A helix-borne tyrosine marks the binding site on this target, a DUF977 family protein from Enterobacteriaceae. Its ring offers a flat surface for nonpolar contact, and its hydroxyl can form hydrogen bonds. The binder is a nanobody, numbered sequentially rather than by an antibody scheme. Every structure and outcome described here is computed, not measured.

Target sequence: MEQSLKKRILKYIRIMQPVKLSTLLSDLNIDRESYYAATLFLRQERKIIQAGRFGIFAGDEAYMEWRAKHGRQINNNVP

Starting nanobody: QVQLQESGGGLVQAGGSLRLSCAASGSISSADIVGWYRQAPGKQREFVAISEDDGLTYAGSVKGRFTISRDNAKNTVYLQMNSLEPEDTAVYYCNVYDAPYTYWGQGTQVTVSA

Computed backbone of the complex, before any changes:
């Protein structure tokens, strides 16, 4: 059951990234407690990256690639 | 390189209260998630309380007894623990998640005697 939920969450994020937590919870029909109980190791092992208003990503590579295209413009190019 | 330092742990009798503090050495204003985790001997580390932009989330075993809060001026996160039970005995860790980076404190021991 827990591994099934972890797999559902990770698969969803791989397809929908970047995705907000509220959208994920609604689409998968789960509550926030269940999400955080199931995802501790996913986050600690960096299988998911949860970046606030930017959304949730499936791993470091996806997040770093996205951040390089968007995050640098927001943070580094503002005079 | 954010360093986190917990304080406020100790020995308390069942039914008592403790307030944990987590002071950050640098700004955590950009952090996506702040929270508290705990680990009892022989068990996996588990979430206790999480604060993010959309609100607060508690583990079921602590709802109604524990409260996470934040003091922006002091760059400090708190965990108020009321109605403590022996099952709350664990090392409590402060966690700051500033994606993709995770920062952990060293932990503070909380021991609740019957």
């Amino acid at each position: 059951m827990e591994q099934s939920l972890k797999k559902r969450i990770l698969k969803y994020i791989r397809i929908m990234q970047p995705v907000k937590l509220s959208t994920l919870l609604s689409d998968l029909n789960i509550d926030r407690e269940s999400y955080y109980a199931a995802t501790l190791f996913l986050r600690q092992e960096r299988k998911i990256i949860q970046a606030g208003r930017f959304g949730i990503f499936a791993g470091d590579e996806a997040y770093m690639e996205w951040r390089a295209k968007h995050g640098r413009q927001i943070n580094n190019n503002v005079p | 390189q954010v360093q986190l330092q917990e304080s406020g742990g100790g020995l308390v009798q069942a039914g008592g209260s403790l307030r944990l503090s987590c002071a950050a050495s640098g700004s955590i204003s950009s952090a996506d998630i702040v929270g508290w985790y705990r680990q009892a001997p022989g068990k996996q580390r588990e979430f206790v309380a999480i604060s993010e932009d959309d609100g607060l989330t508690y583990a079921g075993s602590v709802k109604g007894r524990f409260t996470i809060s934040r003091d922006n001026a002091k760059n400090t996160v708190y965990l108020q623990m009321n109605s403590l039970e022996p099952e709350d005995t664990a090392v409590y860790y402060c966690n700051v998640y500033d994606a993709p980076y995770t920062y952990w404190g060293q932990g503070t021991q909380v021991t609740v005697s019957a």

At the start, the nanobody's F47, I50, E52 and T57 gather around that tyrosine, target Y36, while its CDR3 lies along the target strand from I49 to A51. Each variant is built on and compared with the template, the best design so far.

## Variant 1: I50M

I50M, in CDR2, sharply decreases predicted affinity. Methionine meets target Y36 as isoleucine does, but the binder's F47 loses contact with target A37. A longer, more flexible chain may fit less well here, though the contacts hardly explain so large a drop.

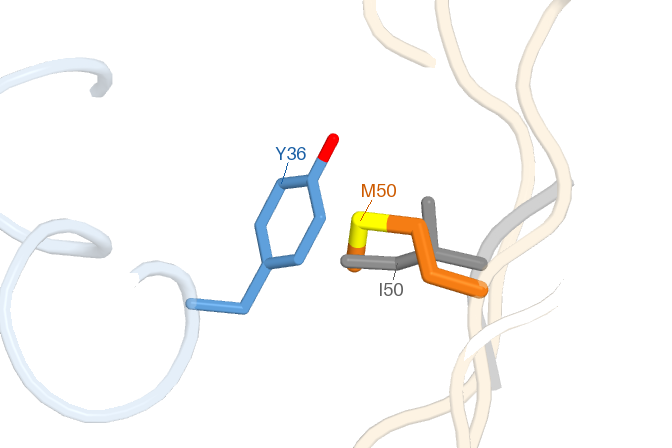
I50M beside target Y36, with the old side chain gray, the new one orange and target residues blue. Here and below, any dashes link polar atoms that lie close in one sampled model; the text counts only contacts that most of the models share.

## Variant 2: I33Y, T57I

Combining I33Y in CDR1 with T57I in CDR2 is far inferior by the score. In the template, I33 rests against target Q50, and T57 against target R32, E33 and Y36. The variant cannot be placed reliably, so its contacts are unknown. Either the added ring or the lost threonine hydroxyl could be responsible.

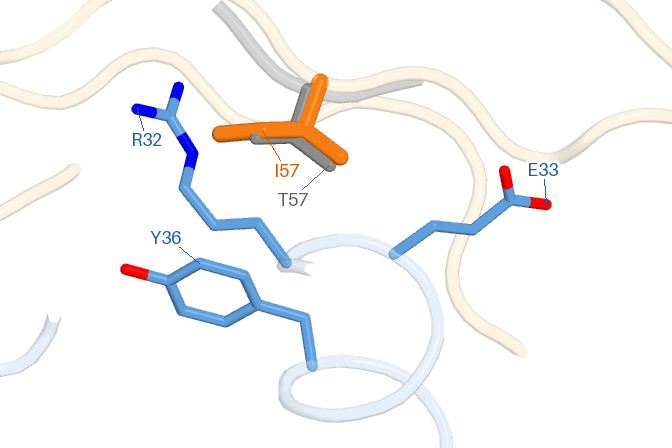
T57I with target R32, E33 and Y36.

## Variant 3: I50R, E52D, Y97L, A99M

With I50R and E52D in CDR2 and Y97L and A99M in CDR3, predicted affinity falls steeply. No dependable binding mode emerges. The original I50 and E52 both engage target Y36, while Y97 meets target R43 and Q50, and A99 meets target A51. Arginine brings a positive charge to a nonpolar contact, a plausible liability, but four simultaneous substitutions prevent assigning blame.

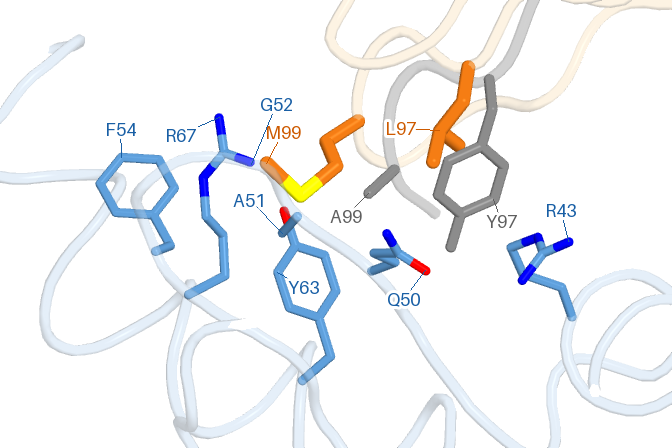
Y97L and A99M, laid onto the template's pose, near target R43, Q50, A51 and Y63.

## Variant 4: D54E

The CDR2 substitution D54E is superior by the score. Both aspartate and glutamate form a salt bridge with target R32. Glutamate carries the same charge one carbon farther out, which may let the pair meet with less strain. D54E enters the template.

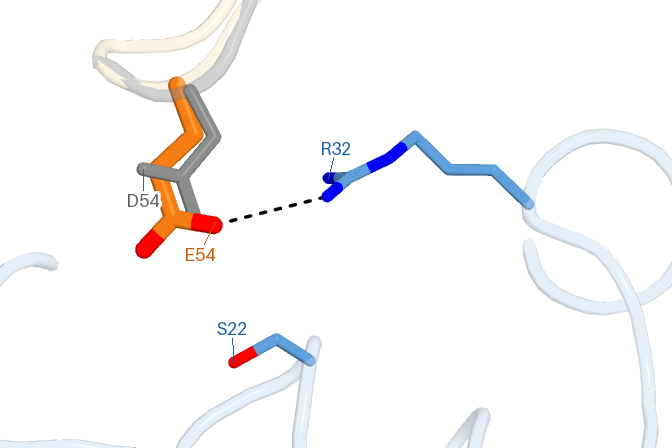
D54E with target S22 and R32.

## Variant 5: D32M, I50L, P100L, Y101E

D32M in CDR1, I50L in CDR2, and P100L and Y101E in CDR3 together cause a large decrease in predicted affinity. The binder's D32 touches target A51 and hydrogen-bonds to the backbone of target G52, whereas methionine holds no lasting contact. L50 still reaches target Y36. L100 gives up proline's fit against target R46 and I49 for glancing contacts, and position 101 only grazes target R46 either way.

The binder's A99 gains contacts with target R46 and Y63, but its I33 and Y97 leave target R43. The losses probably outweigh the gains.

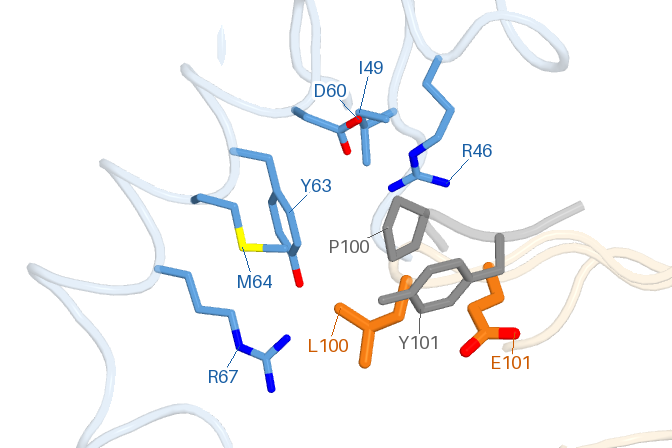
P100L and Y101E near target R46, I49, Y63, M64 and R67.

## Variant 6: Y101N

Y101N, in CDR3, leaves predicted affinity essentially unchanged. Tyrosine only brushes target R46, while asparagine hydrogen-bonds to it. A new hydrogen bond need not help, perhaps because both partners could otherwise bond to water. The template keeps Y101.

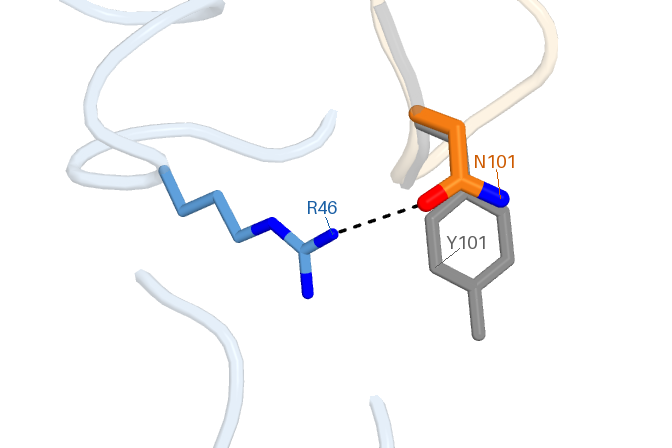
Y101N with target R46.

## Variant 7: D32Y, A99V

The pair D32Y in CDR1 and A99V in CDR3 is inferior by the score. Tyrosine lies against target Q50 and G52 but lacks aspartate's hydrogen bond to the target backbone. Valine keeps alanine's contact with target A51 and adds target Y63, while the binder's I33 loses target R43. The extra nonpolar surface apparently does not repay these losses.

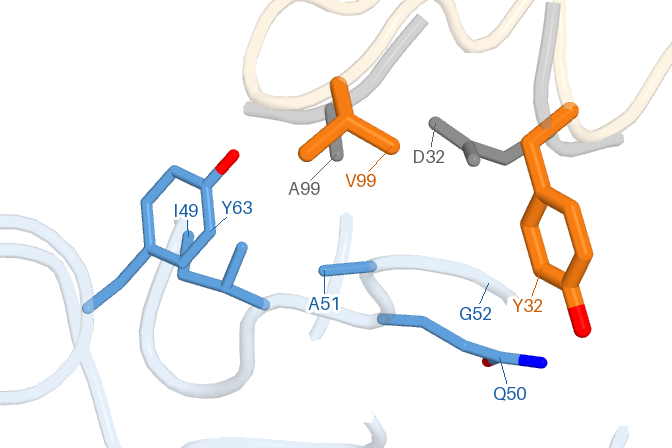
A99V and D32Y near target Q50, A51, G52 and Y63.

## Variant 8: P100T

Predicted affinity drops sharply with P100T in CDR3. Proline sits against target R46 and I49, whereas threonine offers only a backbone hydrogen bond to R46. The binder's A99 and R45 gain contacts, but its D32 loses the bond to target G52, and its I33 and Y97 leave target R43. Proline restricts the backbone, so changes this widespread suggest that it holds the loop in shape.

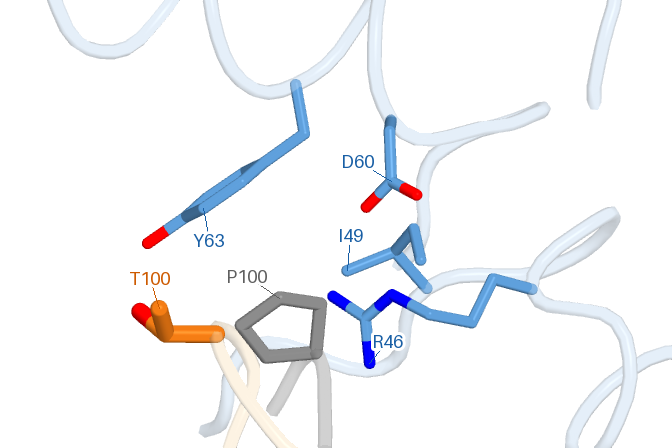
P100T with target R46, I49, D60 and Y63.

## Variant 9: I50V, T57Y

I50V and T57Y, both in CDR2, are level with the template by the score. Valine preserves the contact with target Y36. Tyrosine touches only target R32, where threonine also reaches target E33 and Y36. New contacts elsewhere, including a hydrogen bond from the binder's E54 to target S22, may compensate.

The binder's F47 again loses target A37, so that loss alone is unlikely to explain the I50M result. Neither substitution is kept.

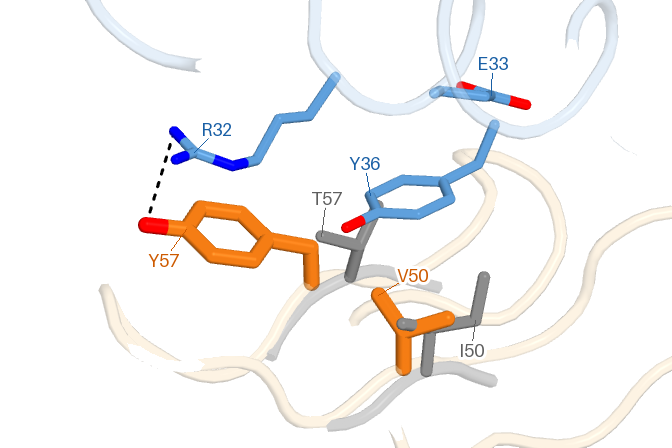
T57Y and I50V with target R32, E33 and Y36.

## Variant 10: I33E, E52D, Y101F, T102D

A variant carrying I33E in CDR1, E52D in CDR2, and Y101F and T102D in CDR3 is greatly inferior by the score. Its position on the target is uncertain. In the template, I33 lies against target R43 and Q50, E52 bonds to target R32 and Y36, and Y101 and T102 are marginal. Placing acids near arginines is evidently not enough, though the culprit remains unknown.

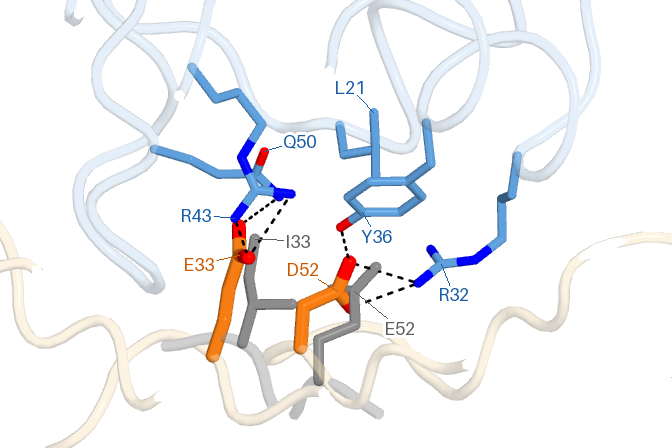
E52D and I33E near target R32, Y36, R43 and Q50.

## Variant 11: D32S, T102V

D32S in CDR1 with T102V in CDR3 greatly decreases predicted affinity. Serine keeps neither of aspartate's contacts with target A51 and G52, and valine, like threonine, only skims the target. The binder's Y97 shifts from target R43 toward I48 and I49, and its P100 loses target R46. All three replacements of the binder's D32 lack the bond to target G52 and appear in inferior variants, although none is tested alone.

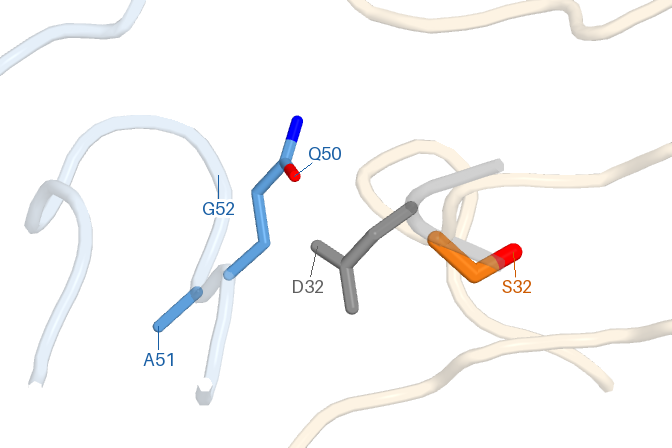
D32S with target Q50, A51 and G52.

## Variant 12: Y97P, Y101W

By the score, the CDR3 pair Y97P and Y101W is far inferior. No trustworthy complex is predicted. Y97 normally contacts target R43 and Q50 and hydrogen-bonds to the latter's backbone, while Y101 is peripheral. Proline may distort the base of the loop, or tryptophan may be too bulky.

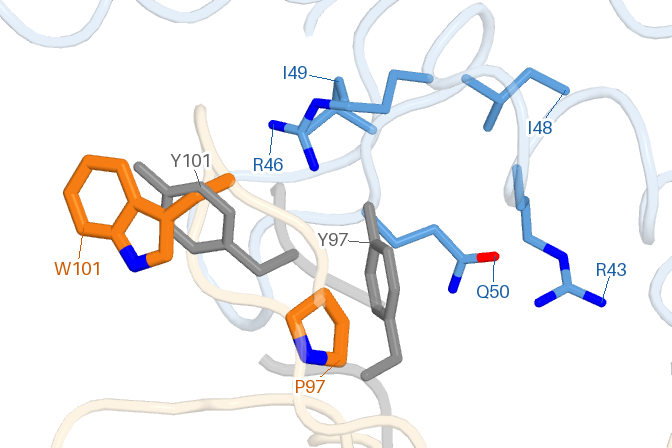
Y97P and Y101W near target R43, R46 and Q50.

## Variant 13: Y97D, T102S

Predicted affinity increases with Y97D and T102S in CDR3. Aspartate gives up tyrosine's contacts with target R43 and Q50 and forms a salt bridge with target R46. Serine also settles against that arginine, where threonine only grazes target R43 and Q44. The binder's P100 loses target R46 and I49, while its E54 gains bonds to the backbone of target L21 and S22.

The new charge pair is a plausible source of the gain, but the two substitutions are not separated. Both join the template.

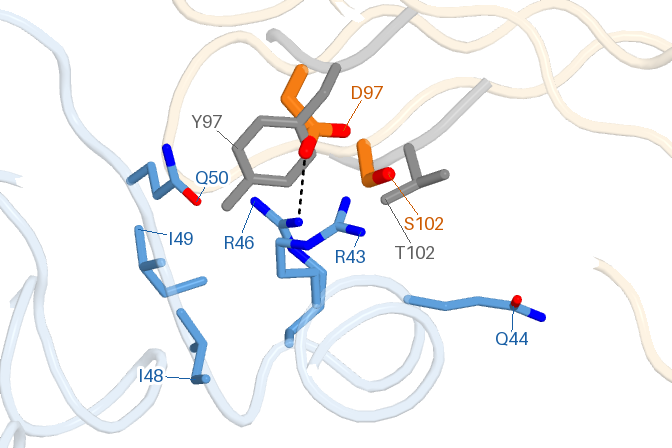
Y97D and T102S near target R43, Q44, R46 and Q50.

## Variant 14: Y101N

On the updated template, Y101N again makes no appreciable difference by the score. This time asparagine, like tyrosine, makes only a faint contact with target R46. Position 101 seems to contribute little, and the template is unchanged.

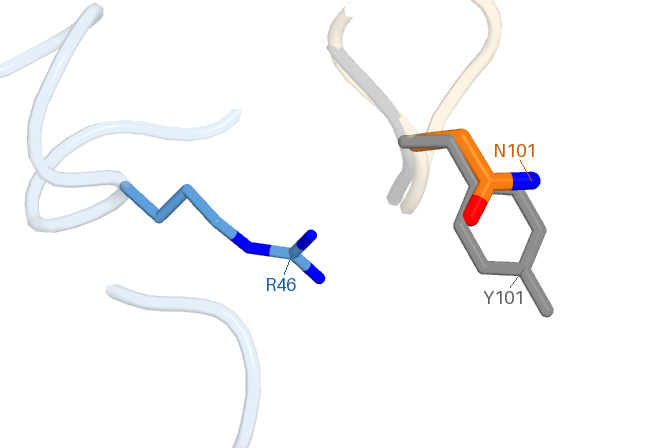
Y101N beside target R46.

## Variant 15: V34L, E52D, G55M, Y101N

V34L in CDR1, E52D and G55M in CDR2, and Y101N in CDR3 together increase predicted affinity. D52 retains glutamate's salt bridge to target R32 and hydrogen bond to target Y36, and also nestles against that tyrosine. Methionine lies against target R32, which glycine hardly reaches, and may cover the arginine's nonpolar stem. Position 34 stays clear of the target, and 101 remains marginal. The binder's E54 loses its bonds to target L21 and S22.

Closer contact around target R32 and Y36 probably helps, though no single substitution can be credited. E52D also appears in two poor variants, a reminder that a group's outcome does not judge each member. All four are carried forward.

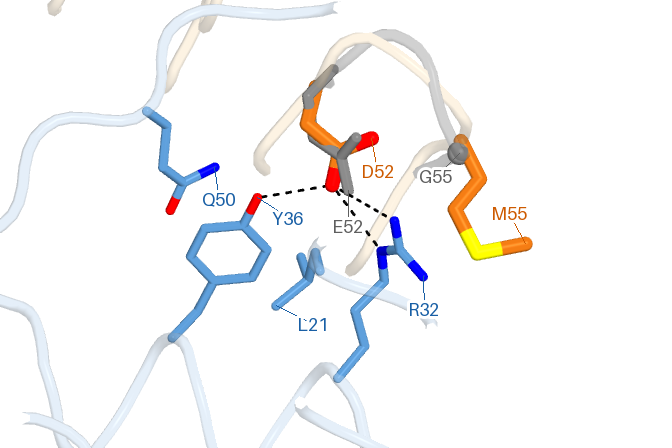
E52D and G55M near target R32 and Y36.

## Variant 16: I33L, E54N, A59F, S102T

The combination of I33L in CDR1, E54N and A59F in CDR2, and S102T in CDR3 is much inferior by the score. Neutral asparagine loses glutamate's salt bridge to target R32, and the binder's D97 loses its bridge to target R46. Leucine keeps target Q50 and adds Y36, position 59 still only brushes target E33, and threonine touches target R46 as serine does. The two broken charge pairs are the likeliest explanation.

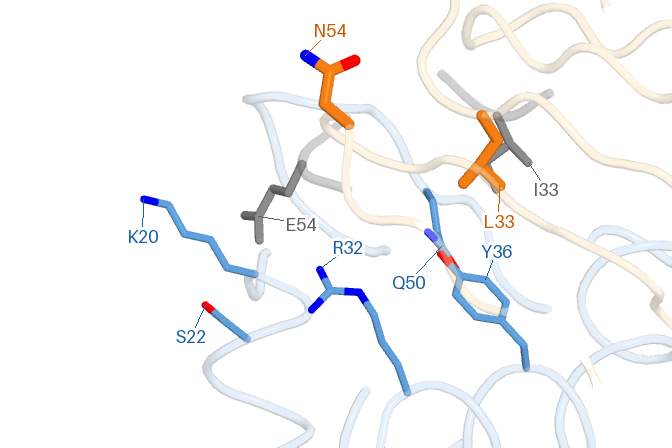
I33L and E54N near target R32, Y36 and Q50.

## What the predictions favor

The best design is variant 15, far superior to the start by the score, with a confidently predicted interface. It carries V34L, E52D, D54E, G55M, Y97D, Y101N and T102S.

Final nanobody: QVQLQESGGGLVQAGGSLRLSCAASGSISSADILGWYRQAPGKQREFVAISDDEMLTYAGSVKGRFTISRDNAKNTVYLQMNSLEPEDTAVYYCNVDDAPNSYWGQGTQVTVSA

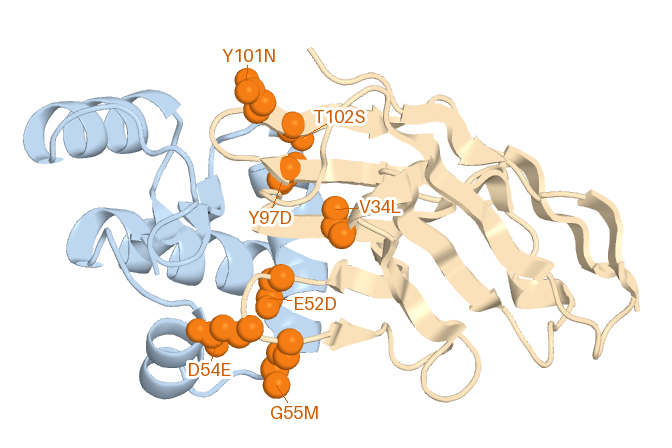
The final complex, with the target pale blue, the binder pale orange and side chains that differ from the start as orange spheres.

The predictions favor acids aimed at the target's basic residues. The binder's D52 and E54 pair with target R32, with M55 alongside, and its D53 pairs with target K20. Its D97 pairs with target R46, with the small S102 beside it. Only at position 54 is a gain isolated, for glutamate over aspartate.

Target Y36 is best served by the binder's F47, a hydrogen bond from D52, and compact, beta-branched side chains at 50 and 57. Along the target strand, the predictions favor keeping the binder's D32 for its bond to target G52, I33 against target Q50, and A99 against target A51. The binder's P100, which ends up against target Y63 and M64, probably also shapes CDR3. Position 101 accepts tyrosine or asparagine.

The clearest changes to avoid are methionine at binder position 50 and threonine in place of P100. Replacing the binder's D32 or removing the charge at 54 also looks unfavorable, though that evidence comes only from combined substitutions.